Substitutions in a minibinder against a Nisaea pyridoxamine 5'-phosphate oxidase family protein

The target is a pyridoxamine 5'-phosphate oxidase family protein from Nisaea.

Target sequence: MSSRHGADAEELLEKAIDLLGAAPVDRNAPFRYPVLATADGSGGADARTLILRSFEREHWRVTLHTDRRSAKIRELGTPQTVTLVFYDHGVGLQVRLRGRIAVVGDDCKRHAAWEALPPSNRRNYLAAHPPGTPLPAPGDGIPENNPGGGFENFAVLGFAPDSVDILKLSPEGNRRYRLAPPNGSGSWLVP

Starting binder sequence: GEIERLQEILRELEREDAEAHREIVRAEEDGDREAFDQAAERNQRLHAAWIEVIQLIQELRRQS

Co-folded model of the target and the binder:
């Protein structure tokens, strides 16, 4: 089987793909909890940790969940390029996916994702007000009388990278490789 | 020497990272968003510190 990337790069890619592929179903996997970096509209950036919900190996496509009332959704109202960063220092690996992210408009997919969530995870969407809204006292903001619903606040984000950047970190030195999925060539970079 | 001391710091950071990661997992299981965000932020700071120590070790090895 011929490789587009050479043996050393192929080994690095296979490791990254295996870690990403395992992470949606393994809560012990550090790659399950990436950081999403977005532009904040004022010349700066915002970042937050999300949960990796799916990973497609050929195109490196991922899905995430979010509250549609959140600031990150307002920032995504205009399509933009964002970065998703994965770390696993146990293996010394950082992966950055760069590309476009959008709310998935397919209600069948949204319903299926919601129905698959444990009830404890659904409660994150029951607060009366958007994430980040001030509270007068410590609490979760969930109305006492009728916490029903939540689905109307639930959104699925789809992310399709156009650049994958893999950095291997060790005390002996770093290696950095970049490629364009799914079929693009790659290059070693100065780390 | 200095490199050995930095390697011990790396091991301590790795232990603290494992603890922060377990806190993230627990918060996800509980649906506790505030605990999740706090543990994730701590985990990010530990990653940054780990990278800094790695870079110091690399610099010292280049000087020797």
């Amino acid at each position: 089987m011929s490789s587009r990337h050479g043996a050393d790069a192929e080994e690095l890619l296979e490791k990254a793909i295996d870690l990403l592929g395992a992470a949606p179903v393994d809560r012990n996997a550090p790659f399950r909890y990436p950081v999403l970096a977005t532009a904040d509209g004022s010349g700066g950036a915002d970042a937050r940790t999300l949960i990796l919900r799916s990973f497609e190996r050929e195109h490196w496509r991922v899905t995430l969940h979010t509250d549609r009332r959140s600031a990150k959704i307002r920032e995504l109202g205009t399509p933009q390029t964002v970065t998703l960063v994965f770390y696993d220092h146990g293996v010394g690996l950082q992966v950055r996916l760069r590309g476009r992210i959008a709310v998935v408009g397919d209600d069948c997919k949204r319903h299926a994702a919601w129905e698959a969530l444990p009830p404890s995870n659904r409660r994150n969407y029951l607060a009366a007000h958007p994430p980040g809204t001030p509270l007068p006292a410590p609490g979760d903001g969930i109305p006492e009388n009728n916490p029903g619903g939540g689905f109307e606040n639930f959104a699925v984000l789809g992310f399709a990278p156009d650049s994958v950047d893999i950095l291997k970190l060790s005390p002996e030195g770093n290696r950095r490789y970049r490629l364009a999925p799914p079929n693009g060539s790659g290059s070693w970079l100065v780390p | 020497g200095e490199i050995e001391r930095l390697q011990e710091i790396l091991r301590e950071l790795e232990r603290e990272d494992a603890e922060a990661h377990r806190e993230i997992v627990r918060a996800e299981e509980d649906g506790d968003r505030e605990a999740f965000d706090q543990a994730a932020e701590r985990n990010q700071r530990l990653h940054a510190a780990w990278i800094e120590v790695i870079q110091l070790i690399q610099e010292l090895r280049r000087q020797s």

All structures and effects described here come from comparing computed predictions of the interface, not from measurement.

1. The starting binder serves as the template, and the first trial substitutes G to K at position 31, a loop residue that grazes target S120, N121 and N124. The variant is predicted to be by far the weaker binder. It cannot be placed reliably on the target, perhaps because the loop has no room for a long side chain or needs the backbone flexibility of glycine.

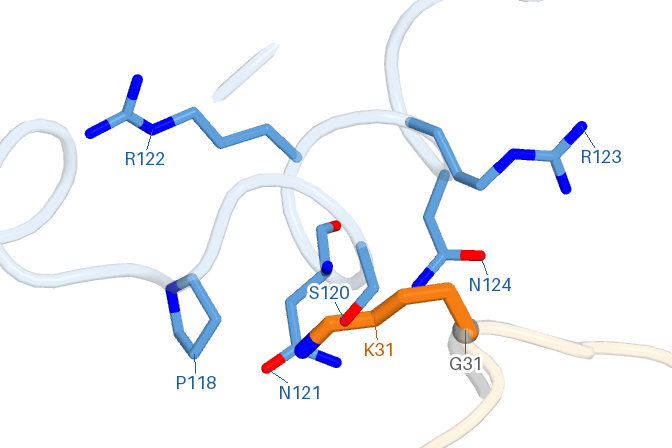
G to K at position 31, overlaid on the template's pose, with the old residue gray, the new one orange and target residues, including S120, N121 and N124, blue. The close-ups each come from a single predicted structure, whose polar contacts are dashed; some don't hold up in repeat predictions, and the text doesn't count them.

2. This trial pairs E to I at position 14, in helix 1, with F to L at position 36, in helix 2. Binder E14 rests against target H89, and F36 against target Y33, T49 and I51. Scoring the pair suggests poorer binding. I14 makes no stable contact, and L36 reaches only T49. Leucine probably covers this patch less well than an aromatic ring, but either substitution could account for the loss.

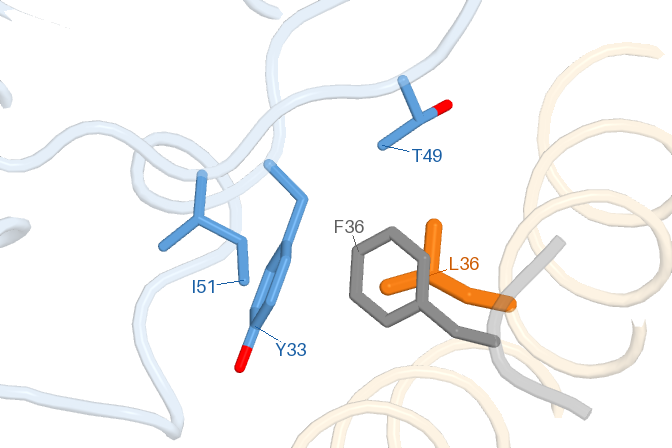
F to L at position 36, with target Y33, T49 and I51.

3. R to N at position 61 alters the end of helix 2, where arginine lies against target P171, hydrogen bonds to its backbone and forms a salt bridge with target E172. Per the model, the substitution probably leaves recognition intact. N61 keeps only the hydrogen bond, so the salt bridge appears dispensable. The template retains R61.

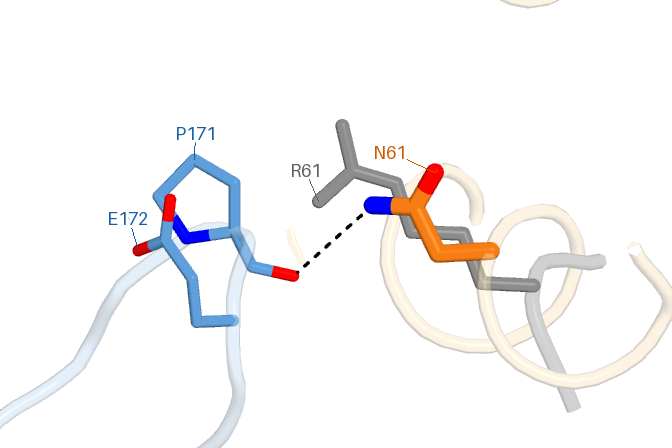
R to N at position 61, with target P171 and E172.

4. A to S at position 40 adds a hydroxyl to a helix 2 residue that sits against target T49. The variant is predicted to bind neither more strongly nor more weakly, and it is not adopted. S40 keeps the same contact, presumably because serine is nearly as small as alanine.

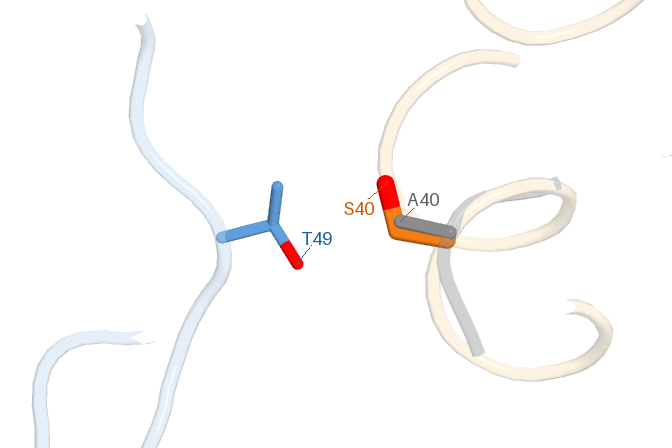
A to S at position 40, with target T49.

5. I to K at position 54 is combined with R to N at position 61. In helix 2, binder I54 covers target S170 and P171, while R61 engages target P171 and E172. Scoring the combination suggests much poorer binding. Neither new residue holds a contact, and binder I51 and I57 lose target L169 and P171, respectively. Since N61 alone is tolerated, the likely cause is a charge in place of nonpolar packing at position 54, alone or together with N61.

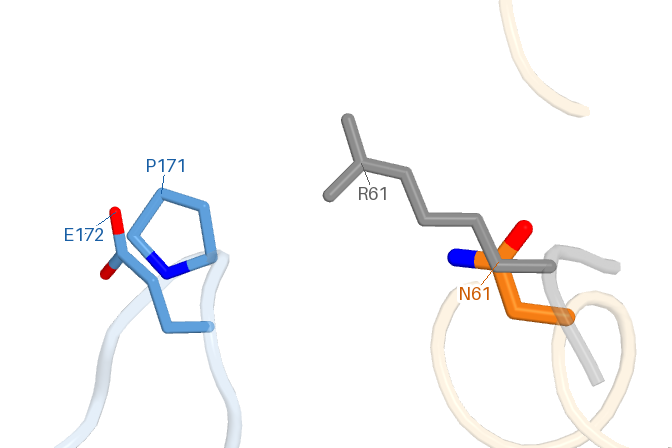
R to N at position 61 in the double variant, with target P171 and E172.

6. I to F at position 24 enlarges a helix 1 residue that leans on target Y33. Per the model, recognition is probably unchanged, and the template keeps I24. The ring reaches target T49 as well as Y33, but other packing is lost, including that of binder A40 against T49. The gains and losses may cancel.

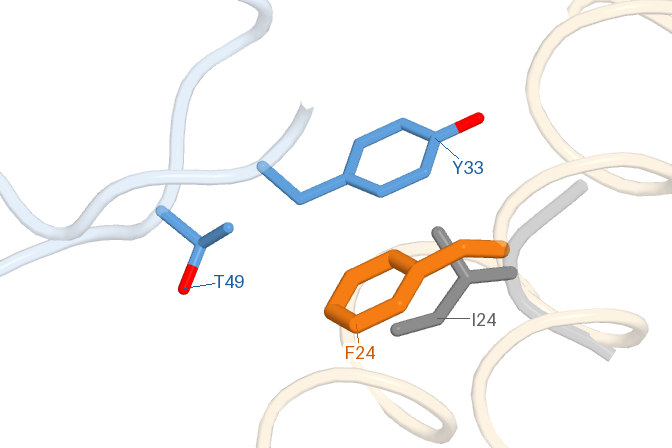
I to F at position 24, with target Y33 and T49.

7. G to Y at position 31 accompanies F to L at position 36. The loop glycine lies at the edge of target S120, N121 and N124, and the phenylalanine spans target Y33, T49 and I51. This variant is modelled as a far weaker binder, with no dependable placement on the target. The resemblance to trial 1 suggests that bulk at position 31 is poorly tolerated, although L36 may contribute.

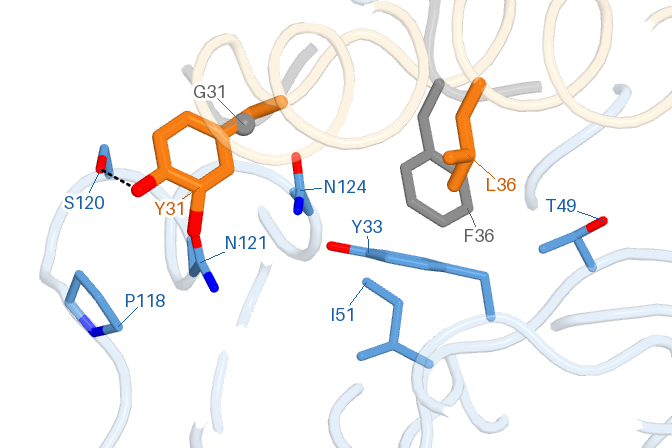
G to Y at position 31 and F to L at position 36, with target residues including Y33, T49, I51, S120 and N121.

8. E to D at position 14 shortens the acidic side chain that rests against target H89. Scoring the substitution suggests unchanged binding, so E14 stays. D14 hydrogen bonds to H89, which may make up for the packing that the longer side chain provides.

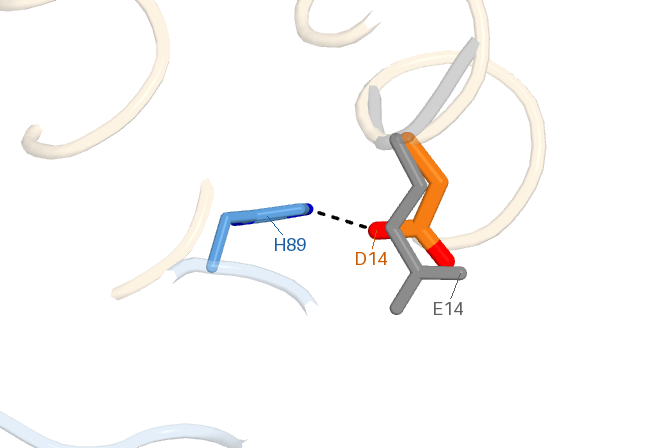
E to D at position 14, with target H89.

9. V to K at position 25 replaces a helix 1 residue nestled against target R27 and Y33. Per the model, this probably impairs recognition. K25 still meets R27 and gains a hydrogen bond to target N28, but it loses Y33, and the salt bridge from binder E29 to R27 disappears. A positive charge likely suits the surroundings of this arginine less well than a compact nonpolar group.

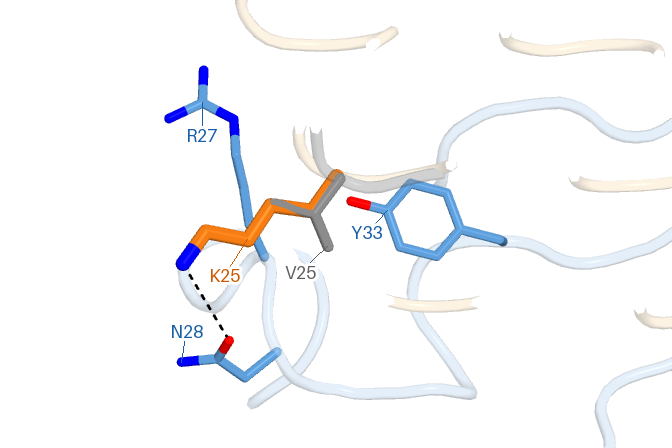
V to K at position 25, with target R27, N28 and Y33.

10. The next substitution is E to M at position 28, in helix 1. The glutamate forms salt bridges with target R27 and R32, hydrogen bonds to target Y33 and lies against target R27, Y33 and I51, while its backbone bonds to target N121. The variant is expected to be a much weaker binder. No trustworthy complex emerges, plausibly because methionine can replace neither the charge pairing nor the hydrogen bonding of a carboxylate.

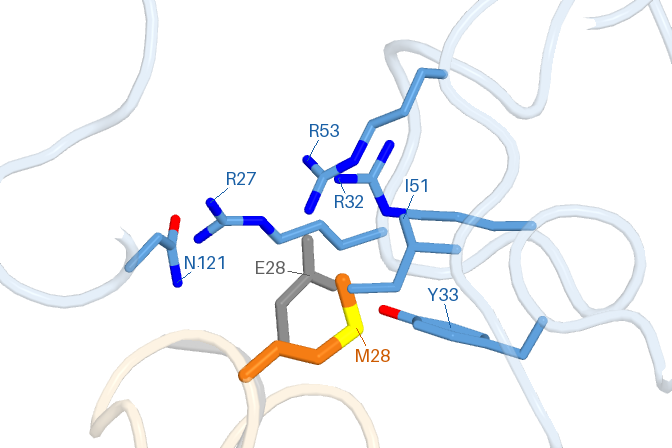
E to M at position 28, overlaid on the template's pose, with target residues including R27, R32 and Y33.

11. D to A at position 17 trims a helix 1 residue that both touches and hydrogen bonds to target H89. Scoring the substitution suggests better binding, and the variant becomes the template. A17 keeps the packing without the hydrogen bond, while binder R33 gains a bond to the backbone of target N124. Alanine may help by favoring the helix and avoiding the cost of partly burying a charge.

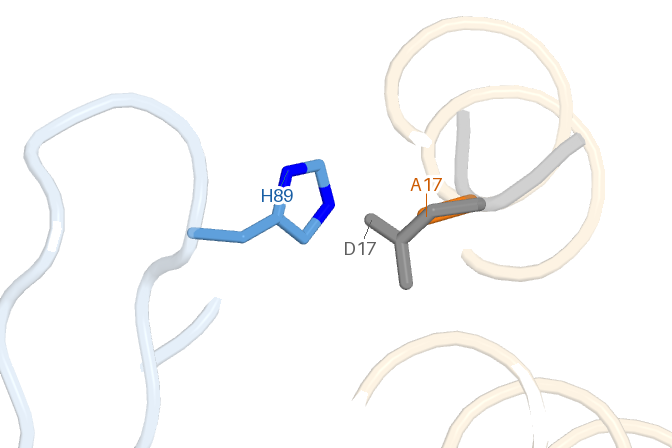
D to A at position 17, with target H89.

12. A to R at position 17 is joined by E to R at position 29, also in helix 1. Binder A17 touches target H89, and E29 lies against target R27 in a salt bridge. Per the model, the pair probably impairs recognition. R17 touches and hydrogen bonds to H89, whereas R29 loses R27 and keeps only its backbone bond to target S120. Repulsion from R27 is a plausible cause, though the substitutions are not tested separately.

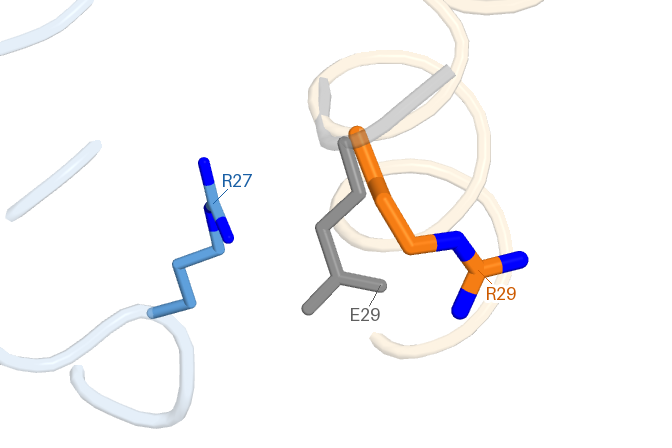
E to R at position 29, with target R27.

13. Q to A at position 58 shortens a helix 2 residue that lies along target P171 and G173 and hydrogen bonds to target N174 and the backbone of S170. The variant is predicted to be the weaker binder. A58 only brushes P171, so the reach and amide group of glutamine seem to help secure this target loop.

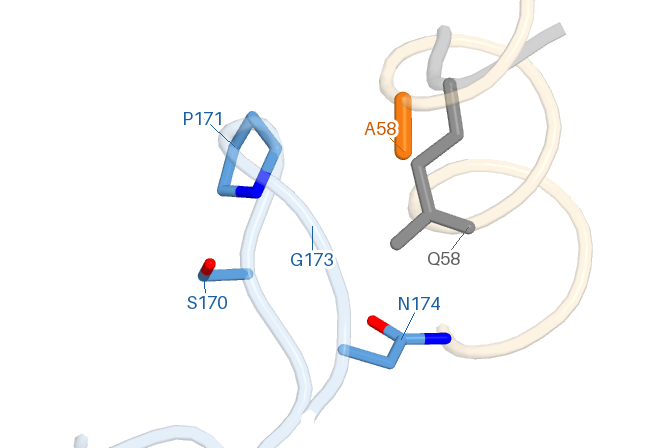
Q to A at position 58, with target S170, P171, G173 and N174.

14. I to L at position 24 changes the branching of the side chain beside target Y33. Scoring it suggests unchanged binding, and I24 is retained. L24 still meets Y33, although binder R33 loses its bond to target N124. Together with trial 6, this implies that several nonpolar shapes serve about equally well here.

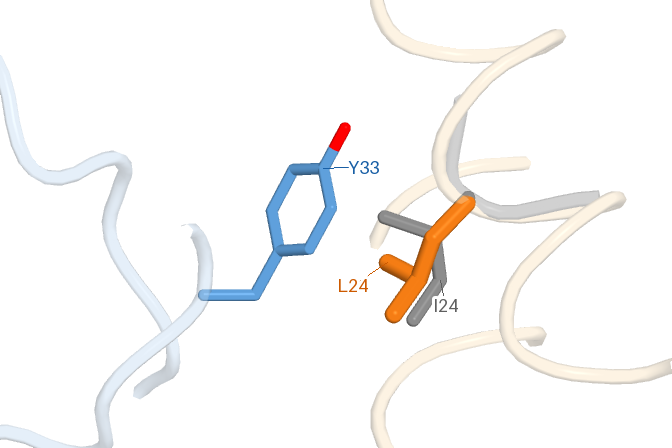
I to L at position 24, with target Y33.

15. R to Q at position 33 and Q to I at position 44 both alter helix 2. Binder R33 hydrogen bonds to the backbone of target N124, and Q44 rests on target V35. Per the model, the pair probably enhances recognition, and it enters the template. Q33 scarcely reaches N124, while I44 keeps V35. Binder H47 gains hydrogen bonds to target H89 and Q94, and binder W50 now meets target G92. Isoleucine may better match the nonpolar valine, but neither substitution can be credited alone.

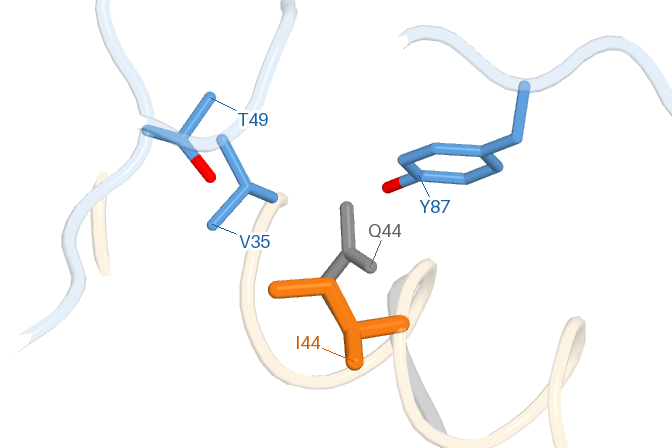
Q to I at position 44, with target V35, T49 and Y87.

16. E to Y at position 28 comes with D to T at position 30, at the end of helix 1. Binder E28 engages target R27, R32 and Y33, while D30 only skims target S120. The variant is predicted to bind far more weakly. Y28 touches target I51 and hydrogen bonds to target R53 and N121, and T30 has no lasting contact. Losing the salt bridges is the likeliest explanation, though a role for T30 is not excluded.

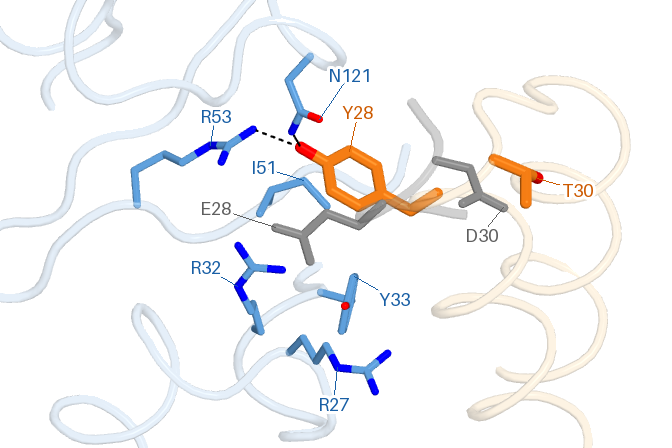
E to Y at position 28 and D to T at position 30, with target R27, R32, Y33, I51, R53 and N121.

17. E to W at position 28 is paired with L to N at position 46. The glutamate bridges target R27 and R32, and the leucine, in helix 2, has only marginal contact with target H89. Scoring the pair suggests much poorer binding, and the bound arrangement is uncertain. A bulky, uncharged ring probably fits poorly beside the arginines, although N46 could also destabilize its helix.

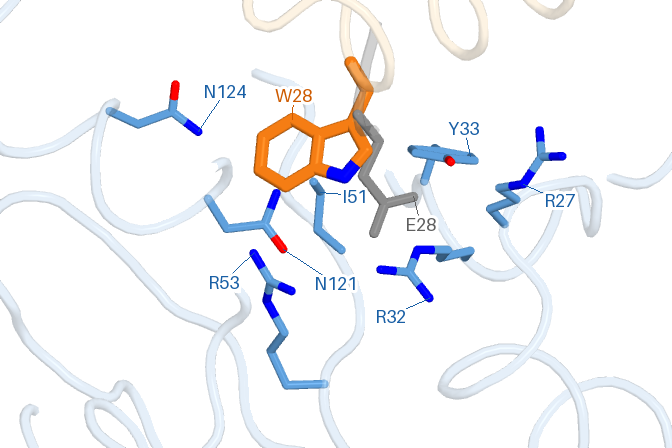
E to W at position 28, with target residues including R27, R32, Y33 and I51.

18. E to D at position 28 shortens the side chain that meets target R27, R32, Y33 and I51. Per the model, this probably leaves recognition intact, and the template keeps E28. D28 no longer reaches I51, but it preserves both salt bridges and the bond to Y33, and adds a side-chain bond to target N121. The carboxylate thus appears to matter more than its exact reach.

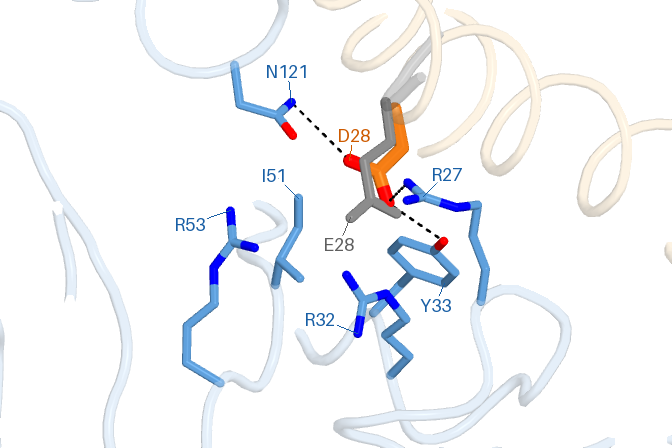
E to D at position 28, with target residues including R27, R32, Y33 and N121.

The best design is the template from trial 15, which carries D to A at position 17, R to Q at position 33 and Q to I at position 44. It is predicted to bind far better than the starting design, and its interface is modelled with confidence.

Final binder sequence: GEIERLQEILRELEREAAEAHREIVRAEEDGDQEAFDQAAERNIRLHAAWIEVIQLIQELRRQS

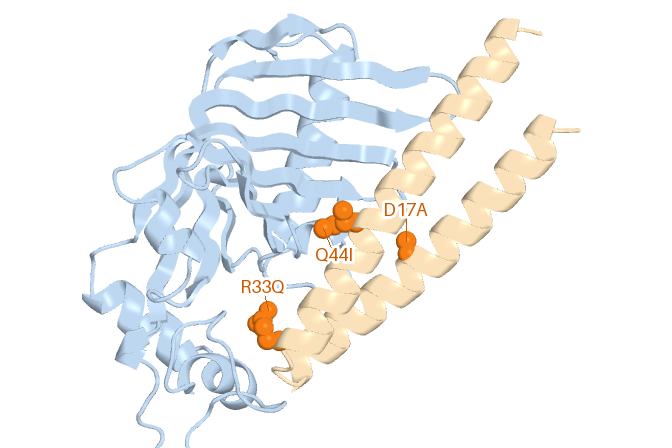
The final complex, with the target pale blue, the binder pale orange and side chains that differ from the start as orange spheres.

The predictions favor a binder with an acidic residue, E or D, at position 28, facing target R27, R32 and Y33. Around it they favor nonpolar cover for Y33: I, L or F at position 24, V at 25 and probably F at 36. Glycine is preferred at loop position 31, a small residue serves at 40, and alanine does better than aspartate at 17, beside target H89. Binder I44, against target V35, is favored in combination with Q33.

Further along helix 2, binder H47 and W50 engage target H89 and its surroundings, although neither is varied. The target loop from S170 to N174 appears to want a nonpolar side chain at position 54 and a hydrogen-bonding glutamine at 58, while position 61 accepts R or N when I54 is present. The predictions argue against uncharged residues at 28, large ones at 31, truncation at 58 and a positive charge at 25. From paired substitutions only, they also caution against positive charges at 29 and 54.